The target is [ribosomal protein bS18]-alanine N-acetyltransferase from Actinomycetes, an enzyme that acetylates the amino terminus of a ribosomal protein. The site spans a largely hydrophobic surface of strands and an adjoining helix, along with nearby loops and charged residues.

Target sequence: MIEFRELTVGDAAAAAAIEAVLFAGDNPWSEAAFRSEIAAPHTFYLGAFEAGQMLGYAGLAMLGPRDDPEFEIHTIGVDPEQQGRGLGRALMDQMMHTADLMDGPVYLEVRVDNEPAIALYKRFEFFTAGVRKNYYQASGMDAYTMTRPRKSERV

The starting design is a 76-residue minibinder: RSFRRYDPYGADEAMVLFFRFLFFLTQNYPEFSEKVIEGNPDREELFELLRAFAEESGLSEEEYESLRELVERYLR

Co-folded model of the target and the binder:
């Protein structure tokens, strides 16, 4: 049985361990960075767990002016051994549902060669809005900037 | 993964509570939250869930009142 729950700072080490595998060579976030992100008031971090083991995580930040909030996906990751189980989709679904409750757009950056993530984001109505060259300095990879329009602007 | 970090809500505690209340609805009351997105939630149920969130979160009276004002303004 897979449980989805909000992360606490005690979960930071597990998230950092998955992050280190997924983003090797692209300056993966440290445990300290995850502690800071999880504790921040304007972010919400969600995890997928099975028998007490973290399988994946995602973080959503609320940004922008008070009367027109925007959202940003700060990170989303699924343990490589747990991929193919729909976990990334389930994490995205909760975050996008919450953004829609506030009628807010969502932004993210993703490596141009990360085809599985790009496909996932397109299922959630993200479109490519631009390219940032050499965004990932360690690898030299470009990033797509992707935008999900607010709910009221989608038909 | 995003590298942008700007927090215009850093001093806006009511908006932070509102954001967290919406996640509370999404995680615990998915059918009700769908009615909120459609713009037609049962208002008695909405405020019952707001009180449940406030109790679970240990909100002060001032925090509850600020959050309630946002709920009334944005989840009509």
């Amino acid at each position: 049985m897979i449980e989805f729950r909000e992360l606490t700072v005690g979960d930071a080490a597990a998230a950092a361990a998955i992050e280190a595998v997924l983003f090797a060579g692209d300056n993966p976030w440290s445990e300290a960075a995850f502690r800071s992100e999880i504790a921040a008031p304007h972010t919400f971090y969600l995890g997928a767990f099975e028998a007490g083991q973290m399988l994946g995580y995602a973080g959503l930040a609320m940004l922008g002016p008070r009367d027109d909030p925007e959202f940003e996906i700060h990170t989303i990751g699924v343990d490589p051994e747990q991929q193919g189980r729909g976990l990334g989709r389930a994490l995205m679904d909760q975050m996008m549902h919450t953004a829609d409750l506030m009628d807010g757009p969502v932004y993210l950056e993703v490596r141009v060669d990360n085809e599985p993530a790009i496909a996932l984001y397109k299922r959630f109505e993200f479109f490519t809005a631009g390219v940032r060259k050499n965004y990932y300095q360690a690898s030299g990879m470009d990033a797509y900037t992707m935008t999900r329009p607010r709910k009221s602007e989608r038909v | 993964r995003s590298f942008r970090r700007y927090d215009p809500y850093g001093a806006d505690e009511a908006m932070v509570l509102f954001f967290r209340f919406l996640f509370f609805l999404t995680q615990n009351y998915p059918e009700f939250s769908e009615k909120v997105i459609e713009g037609n939630p049962d208002r008695e149920e909405l405020f019952e869930l707001l009180r449940a969130f406030a109790e679970e979160s240990g909100l002060s009276e001032e925090e509850y009142e600020s959050l309630r004002e946002l709920v009334e303004r944005y989840l009509r």

The binder's opening loop reaches toward target H74, E109 and Y135. Its first helix lies across target F44, L60 and M62, and its second meets the target helix bearing H97 and L101. All structures and effects on binding described here come from computation, not experiment. Each variant is built on the best design so far, called the incumbent, and every replacement is in the binder.

By the model's reckoning, the R1->A/F23->Y variant is a far weaker binder than the starting design. Binder R1 originally forms a salt bridge with target E19 and rests against target F23, W29 and T75. The binder's own F23, in the first helix, sits among target F44, L60, M95 and T98. Alanine removes a long charged side chain, and tyrosine brings a hydroxyl to mostly nonpolar surroundings. Either could hurt, but the variant cannot be placed reliably on the target. It is dropped.

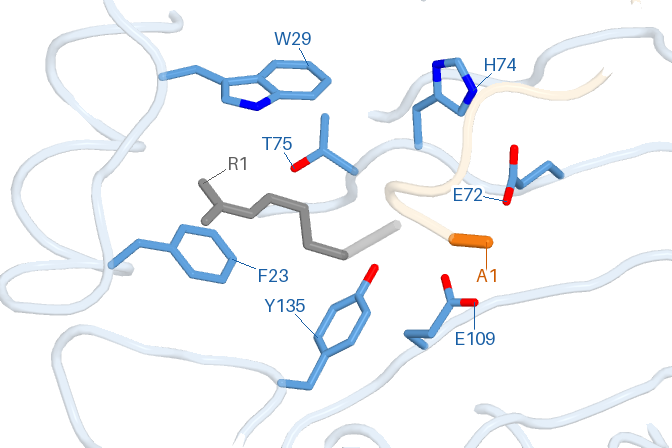
R1->A near target F23, W29 and T75, with the variant laid onto the earlier pose, the old side chain gray, the new one orange and target residues blue. The close-ups each come from a single predicted structure, whose polar contacts are dashed; the discussion ignores those that don't recur across predictions.

S2->K/I37->L is evaluated for its effect on binding, and the prediction is favorable. In the opening loop, binder S2 hydrogen-bonds to target E109 and, backbone to backbone, to target H74; the lysine only grazes them. In the second helix, leucine keeps isoleucine's contacts with target H97, D100, L101 and K151. A positive charge may suit the acidic neighborhood, or leucine may fit better, but the contacts do not settle the matter. This variant becomes the incumbent.

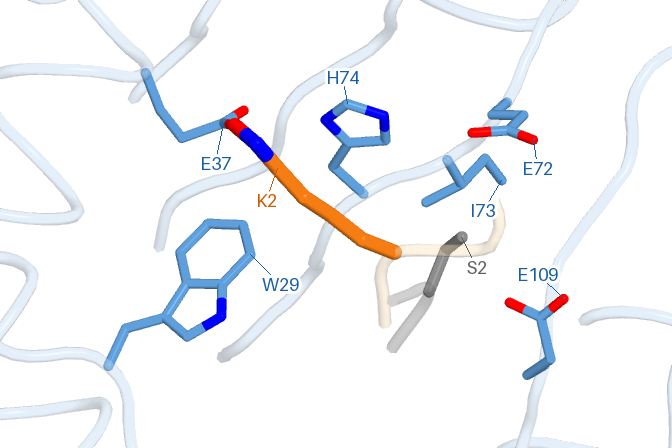
S2->K beside target W29, H74 and E109.

A11->D/T26->V, applied to this binder, is predicted to tighten binding. Binder position 11, in the loop, has no lasting target contact before or after. In the first helix, valine retains threonine's packing against target Q94 and H97 while giving up a hydrogen bond to target T98. The two side chains are similar in shape, so this spot may prefer a methyl to a hydroxyl, although the aspartate could also contribute. Both replacements carry forward.

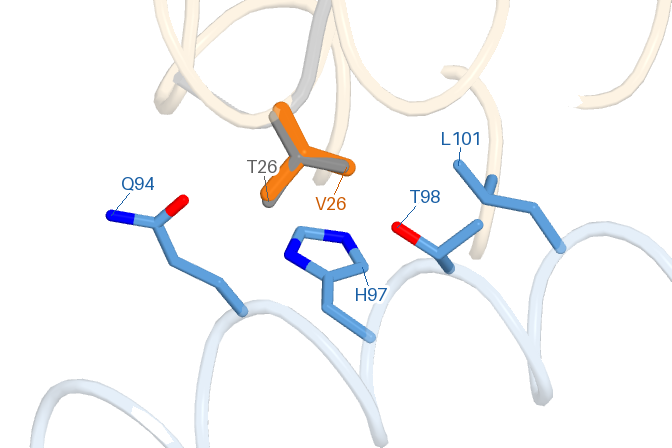
T26->V with target Q94, H97, T98 and L101.

The model rates the F19->L variant a weaker binder than the incumbent. From the first helix, binder F19 reaches target T43, F44, L60, M62, F71 and T98, whereas leucine reaches only M62. Leucine is hydrophobic too, which suggests that this pocket also needs the size and flat face of the ring. Phenylalanine stays.

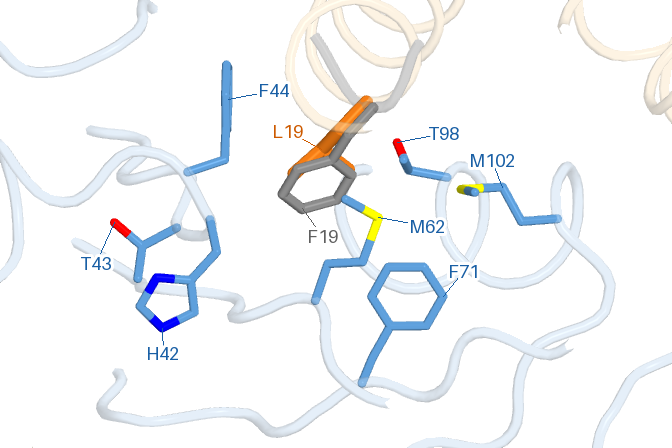
F19->L among target F44, M62 and F71.

For F19->H, the computed call on binding is strongly unfavorable. Histidine keeps target M62 and F71 but loses the rest of the pocket. Notice that it retains more of the packing than leucine and still fares worse. A likely reason is that its ring nitrogens are costly to remove from water without hydrogen-bond partners. The incumbent is unchanged.

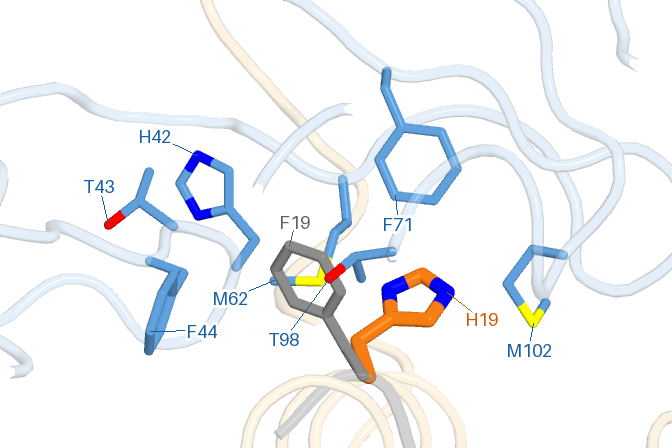
F19->H with target T43, F44, M62 and F71.

Applying K2->W/L37->H yields a looser predicted binder. In the incumbent's current model, binder K2 forms a salt bridge with target E109, though it also lies near the positive target R132. Tryptophan cannot make that bridge and merely brushes the surface. At binder position 37, histidine keeps target D100 and K151 but loses the hydrophobic L101. Either loss could account for the result, and neither replacement is kept.

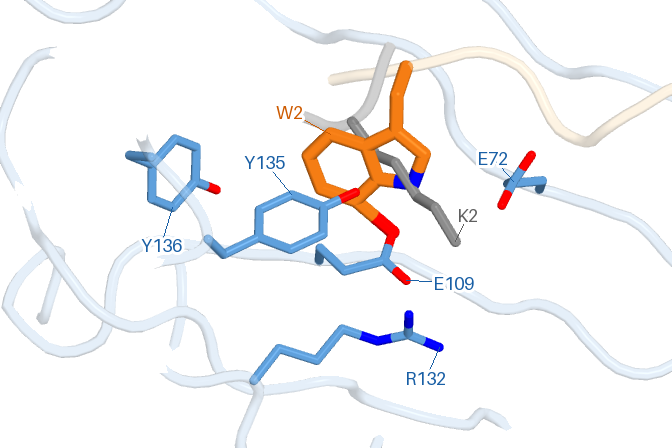
K2->W near target E109, R132 and Y135.

As modelled, the F3->L/D12->Y variant binds more weakly than the incumbent. Binder F3 only skims target W29 and Y135, and leucine finds no stable contact. Further along the loop, tyrosine trades binder D12's salt bridge with target R66 for packing against it. Binder D11 picks up a bridge to that arginine, so lost charge pairing is at best a partial explanation. The pair is set aside.

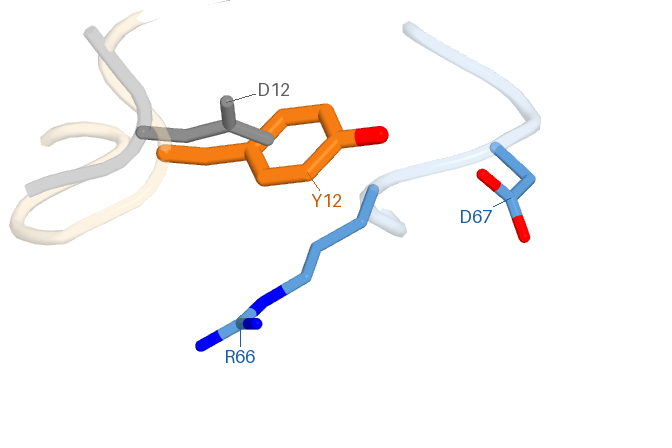
D12->Y beside target R66 and D67.

When R5->E/F23->I is evaluated, the predicted effect on binding is neutral. Reversing the charge at binder loop position 5 removes a salt bridge with target E37. Isoleucine at binder position 23 holds target F44 but no longer reaches L60, M95 or T98. Meanwhile, binder R4 gains a salt bridge with target E70 and contact with target L63, which may compensate. Lost contacts need not mean a worse design when a loop can rearrange. The incumbent stays.

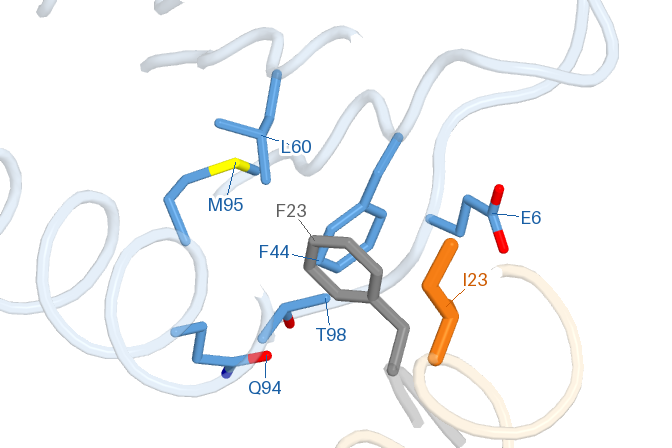
F23->I among target F44, L60, M95 and T98.

F19->K is expected to yield a much looser binder. The packing of binder F19 against target F44, L60, M62 and their neighbors gives way to a complex too uncertain to interpret. Burying lysine's charge in this nonpolar pocket is probably expensive, and the variant is discarded.

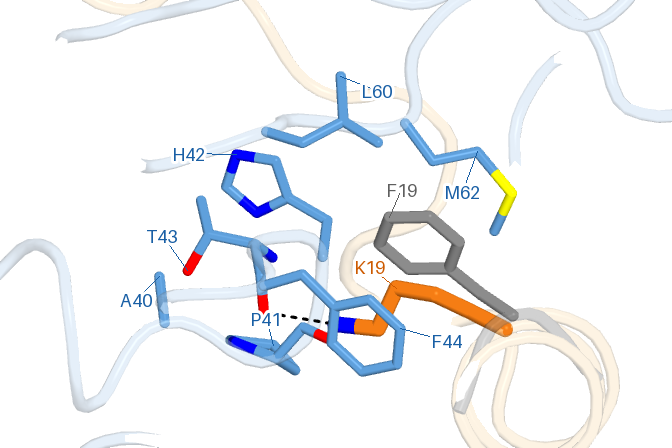
F19->K near target H42, F44, L60 and M62.

By the model's estimate, the F23->N variant is a weaker binder than the incumbent. Asparagine still touches target F44 and T98 and adds a hydrogen bond to T98, but loses target L60 and M95. Isoleucine loses those too without an overall penalty, albeit alongside another replacement. The comparison suggests that nonpolar character matters more here than an extra hydrogen bond. Binder F23 is retained.

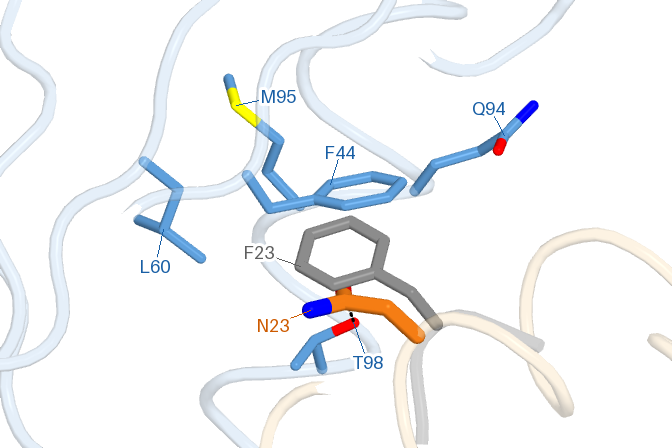
F23->N with target F44, L60, M95 and T98.

Q27->M receives a favorable call for predicted binding. Binder Q27, in the first helix, rests on target F44 and hydrogen-bonds to target Q94. Methionine gives up the bond, keeps F44, and extends to target F4, R5 and L46 on the strands. Its flexible, nonpolar side chain appears to enlarge the hydrophobic patch formed by binder F19 and F23 on the preceding helical turns. Because this replacement is made alone, the gain can be assigned to it. The variant becomes the incumbent.

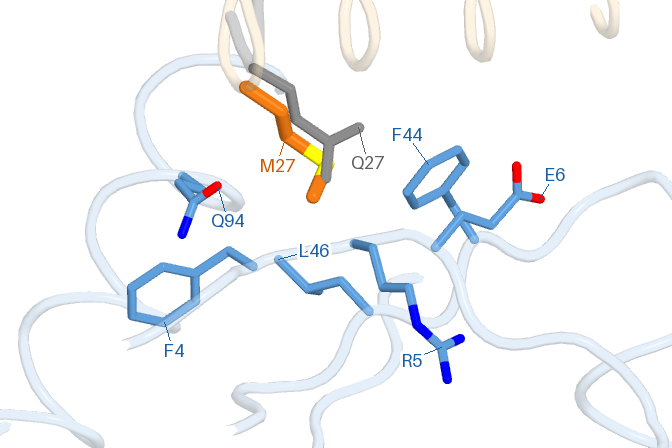
Q27->M among target F4, R5, F44, L46 and Q94.

F19->W/Y74->L, applied to this design, loosens binding in the prediction. Tryptophan keeps most of phenylalanine's partners, losing target T98 and adding target H42, A61 and M102. In the binder's fourth helix, leucine loses Y74's hydrogen bond to the backbone of target R66 and makes no lasting contact. The larger ring may crowd the pocket, or the missing bond may be responsible; this variant cannot separate the two. Neither replacement carries forward.

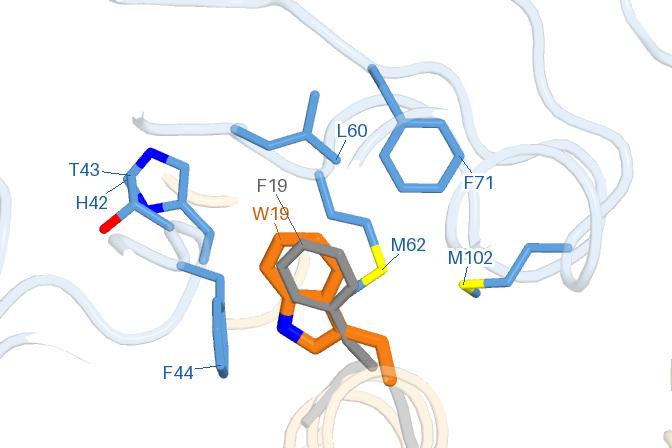
F19->W with target H42, F44, M62, F71 and M102.

The model reckons the R1->Y variant about as good a binder as the incumbent. Binder R1 now lies against target W29, H74 and T75, while tyrosine makes only glancing contact with target Y135. Chain ends are often mobile, so the arginine's packing may be worth little. This also hints that tyrosine at position 23 is the costlier half of R1->A/F23->Y, without proving it. R1 stays.

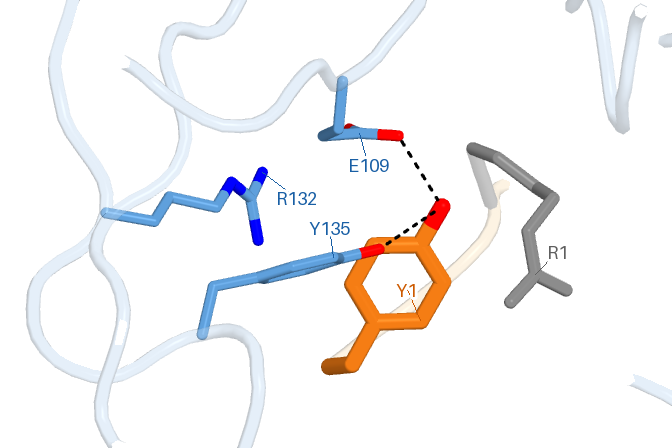
R1->Y near target E109, R132 and Y135, with the old binder laid onto the new pose.

For F19->D/F23->W, the computed verdict on binding is strongly unfavorable. The binder's original phenylalanines share target F44, L60 and T98, and with both replaced no dependable bound arrangement emerges. Aspartate brings a charge to the pocket, while tryptophan adds bulk one turn away. Earlier results make the aspartate a strong suspect, but tryptophan's own effect is unknown. The incumbent stands.

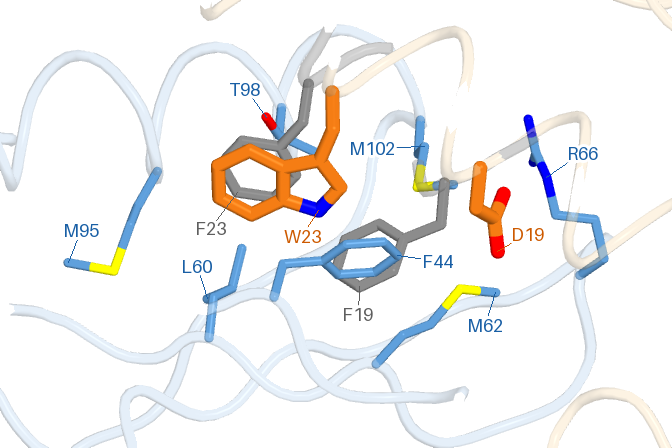
F19->D/F23->W with target F44, L60, M62, M95 and T98.

Introducing D7->T/F19->D yields a far looser binder in the model. Binder D7, in the loop, has no persistent target contact in the incumbent, whereas F19 fills the pocket around target F44, M62 and F71. The variant's placement is again uncertain. Aspartate at position 19 is the likelier cause, given the histidine and lysine results, though it is not tested alone. Both replacements are dropped.

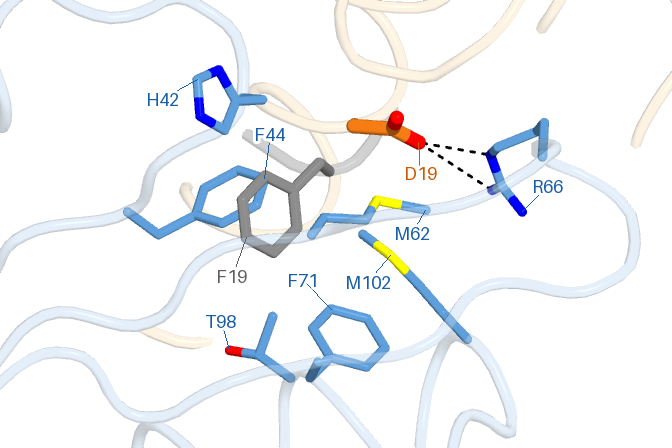
F19->D near target F44, M62 and F71.

By the model's reckoning, the R20->H variant binds about as well as the incumbent. Binder R20, in the first helix, forms a salt bridge with target E6 and leans on target F44. Histidine keeps the packing and exchanges the bridge for a hydrogen bond to the backbone of target P41. One polar interaction seems to substitute for another at the edge of the hydrophobic patch. Arginine is kept.

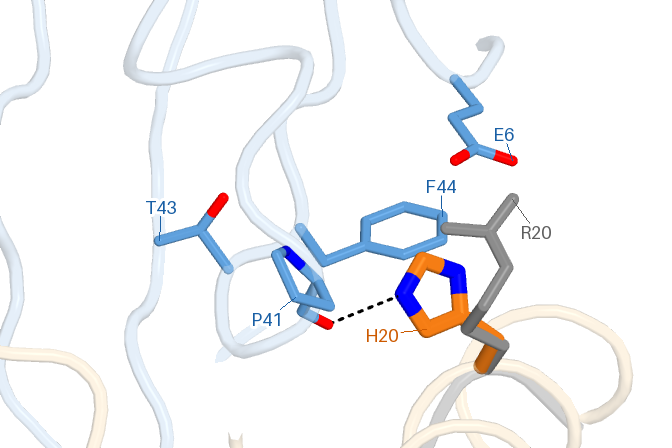
R20->H beside target E6, P41, T43 and F44.

The best design overall carries S2->K/A11->D/T26->V/Q27->M/I37->L. Its interface is modelled with confidence, and it is predicted to bind far better than the starting design.

Final sequence: RKFRRYDPYGDDEAMVLFFRFLFFLVMNYPEFSEKVLEGNPDREELFELLRAFAEESGLSEEEYESLRELVERYLR

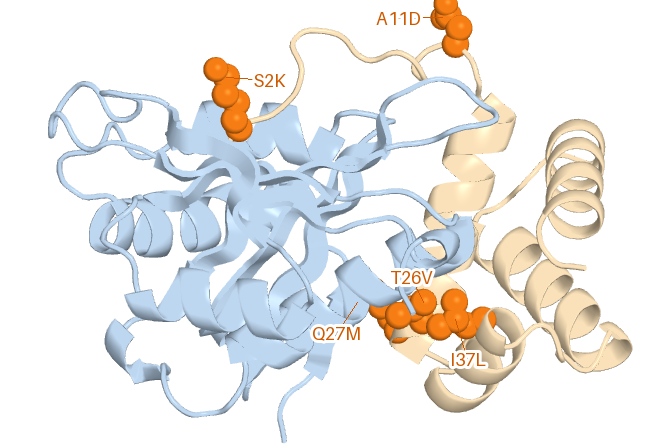
The whole final complex, with the target pale blue, the binder pale orange and side chains that differ from the start as orange spheres.

For this target, the predictions favor a continuous hydrophobic face on the binder's first helix. Position 19 has the clearest preference: phenylalanine, set against target F44, L60, M62 and F71. Binder position 23 appears to want a nonpolar side chain, with phenylalanine retained and isoleucine tolerated in one pairing. Methionine at 27 extends this face toward target F4 and L46. Binder V26 and L37 lie against the target helix and, like K2 and D11, belong to improved pairs whose individual effects are unresolved.

Around that core, the favored design holds target R66 through binder D12 and Y74, while binder positions 1 and 20 each accept an alternative with little predicted change. The choices to avoid are polar, charged or smaller side chains at binder position 19 and a small polar one at 23, even when it offers a new hydrogen bond.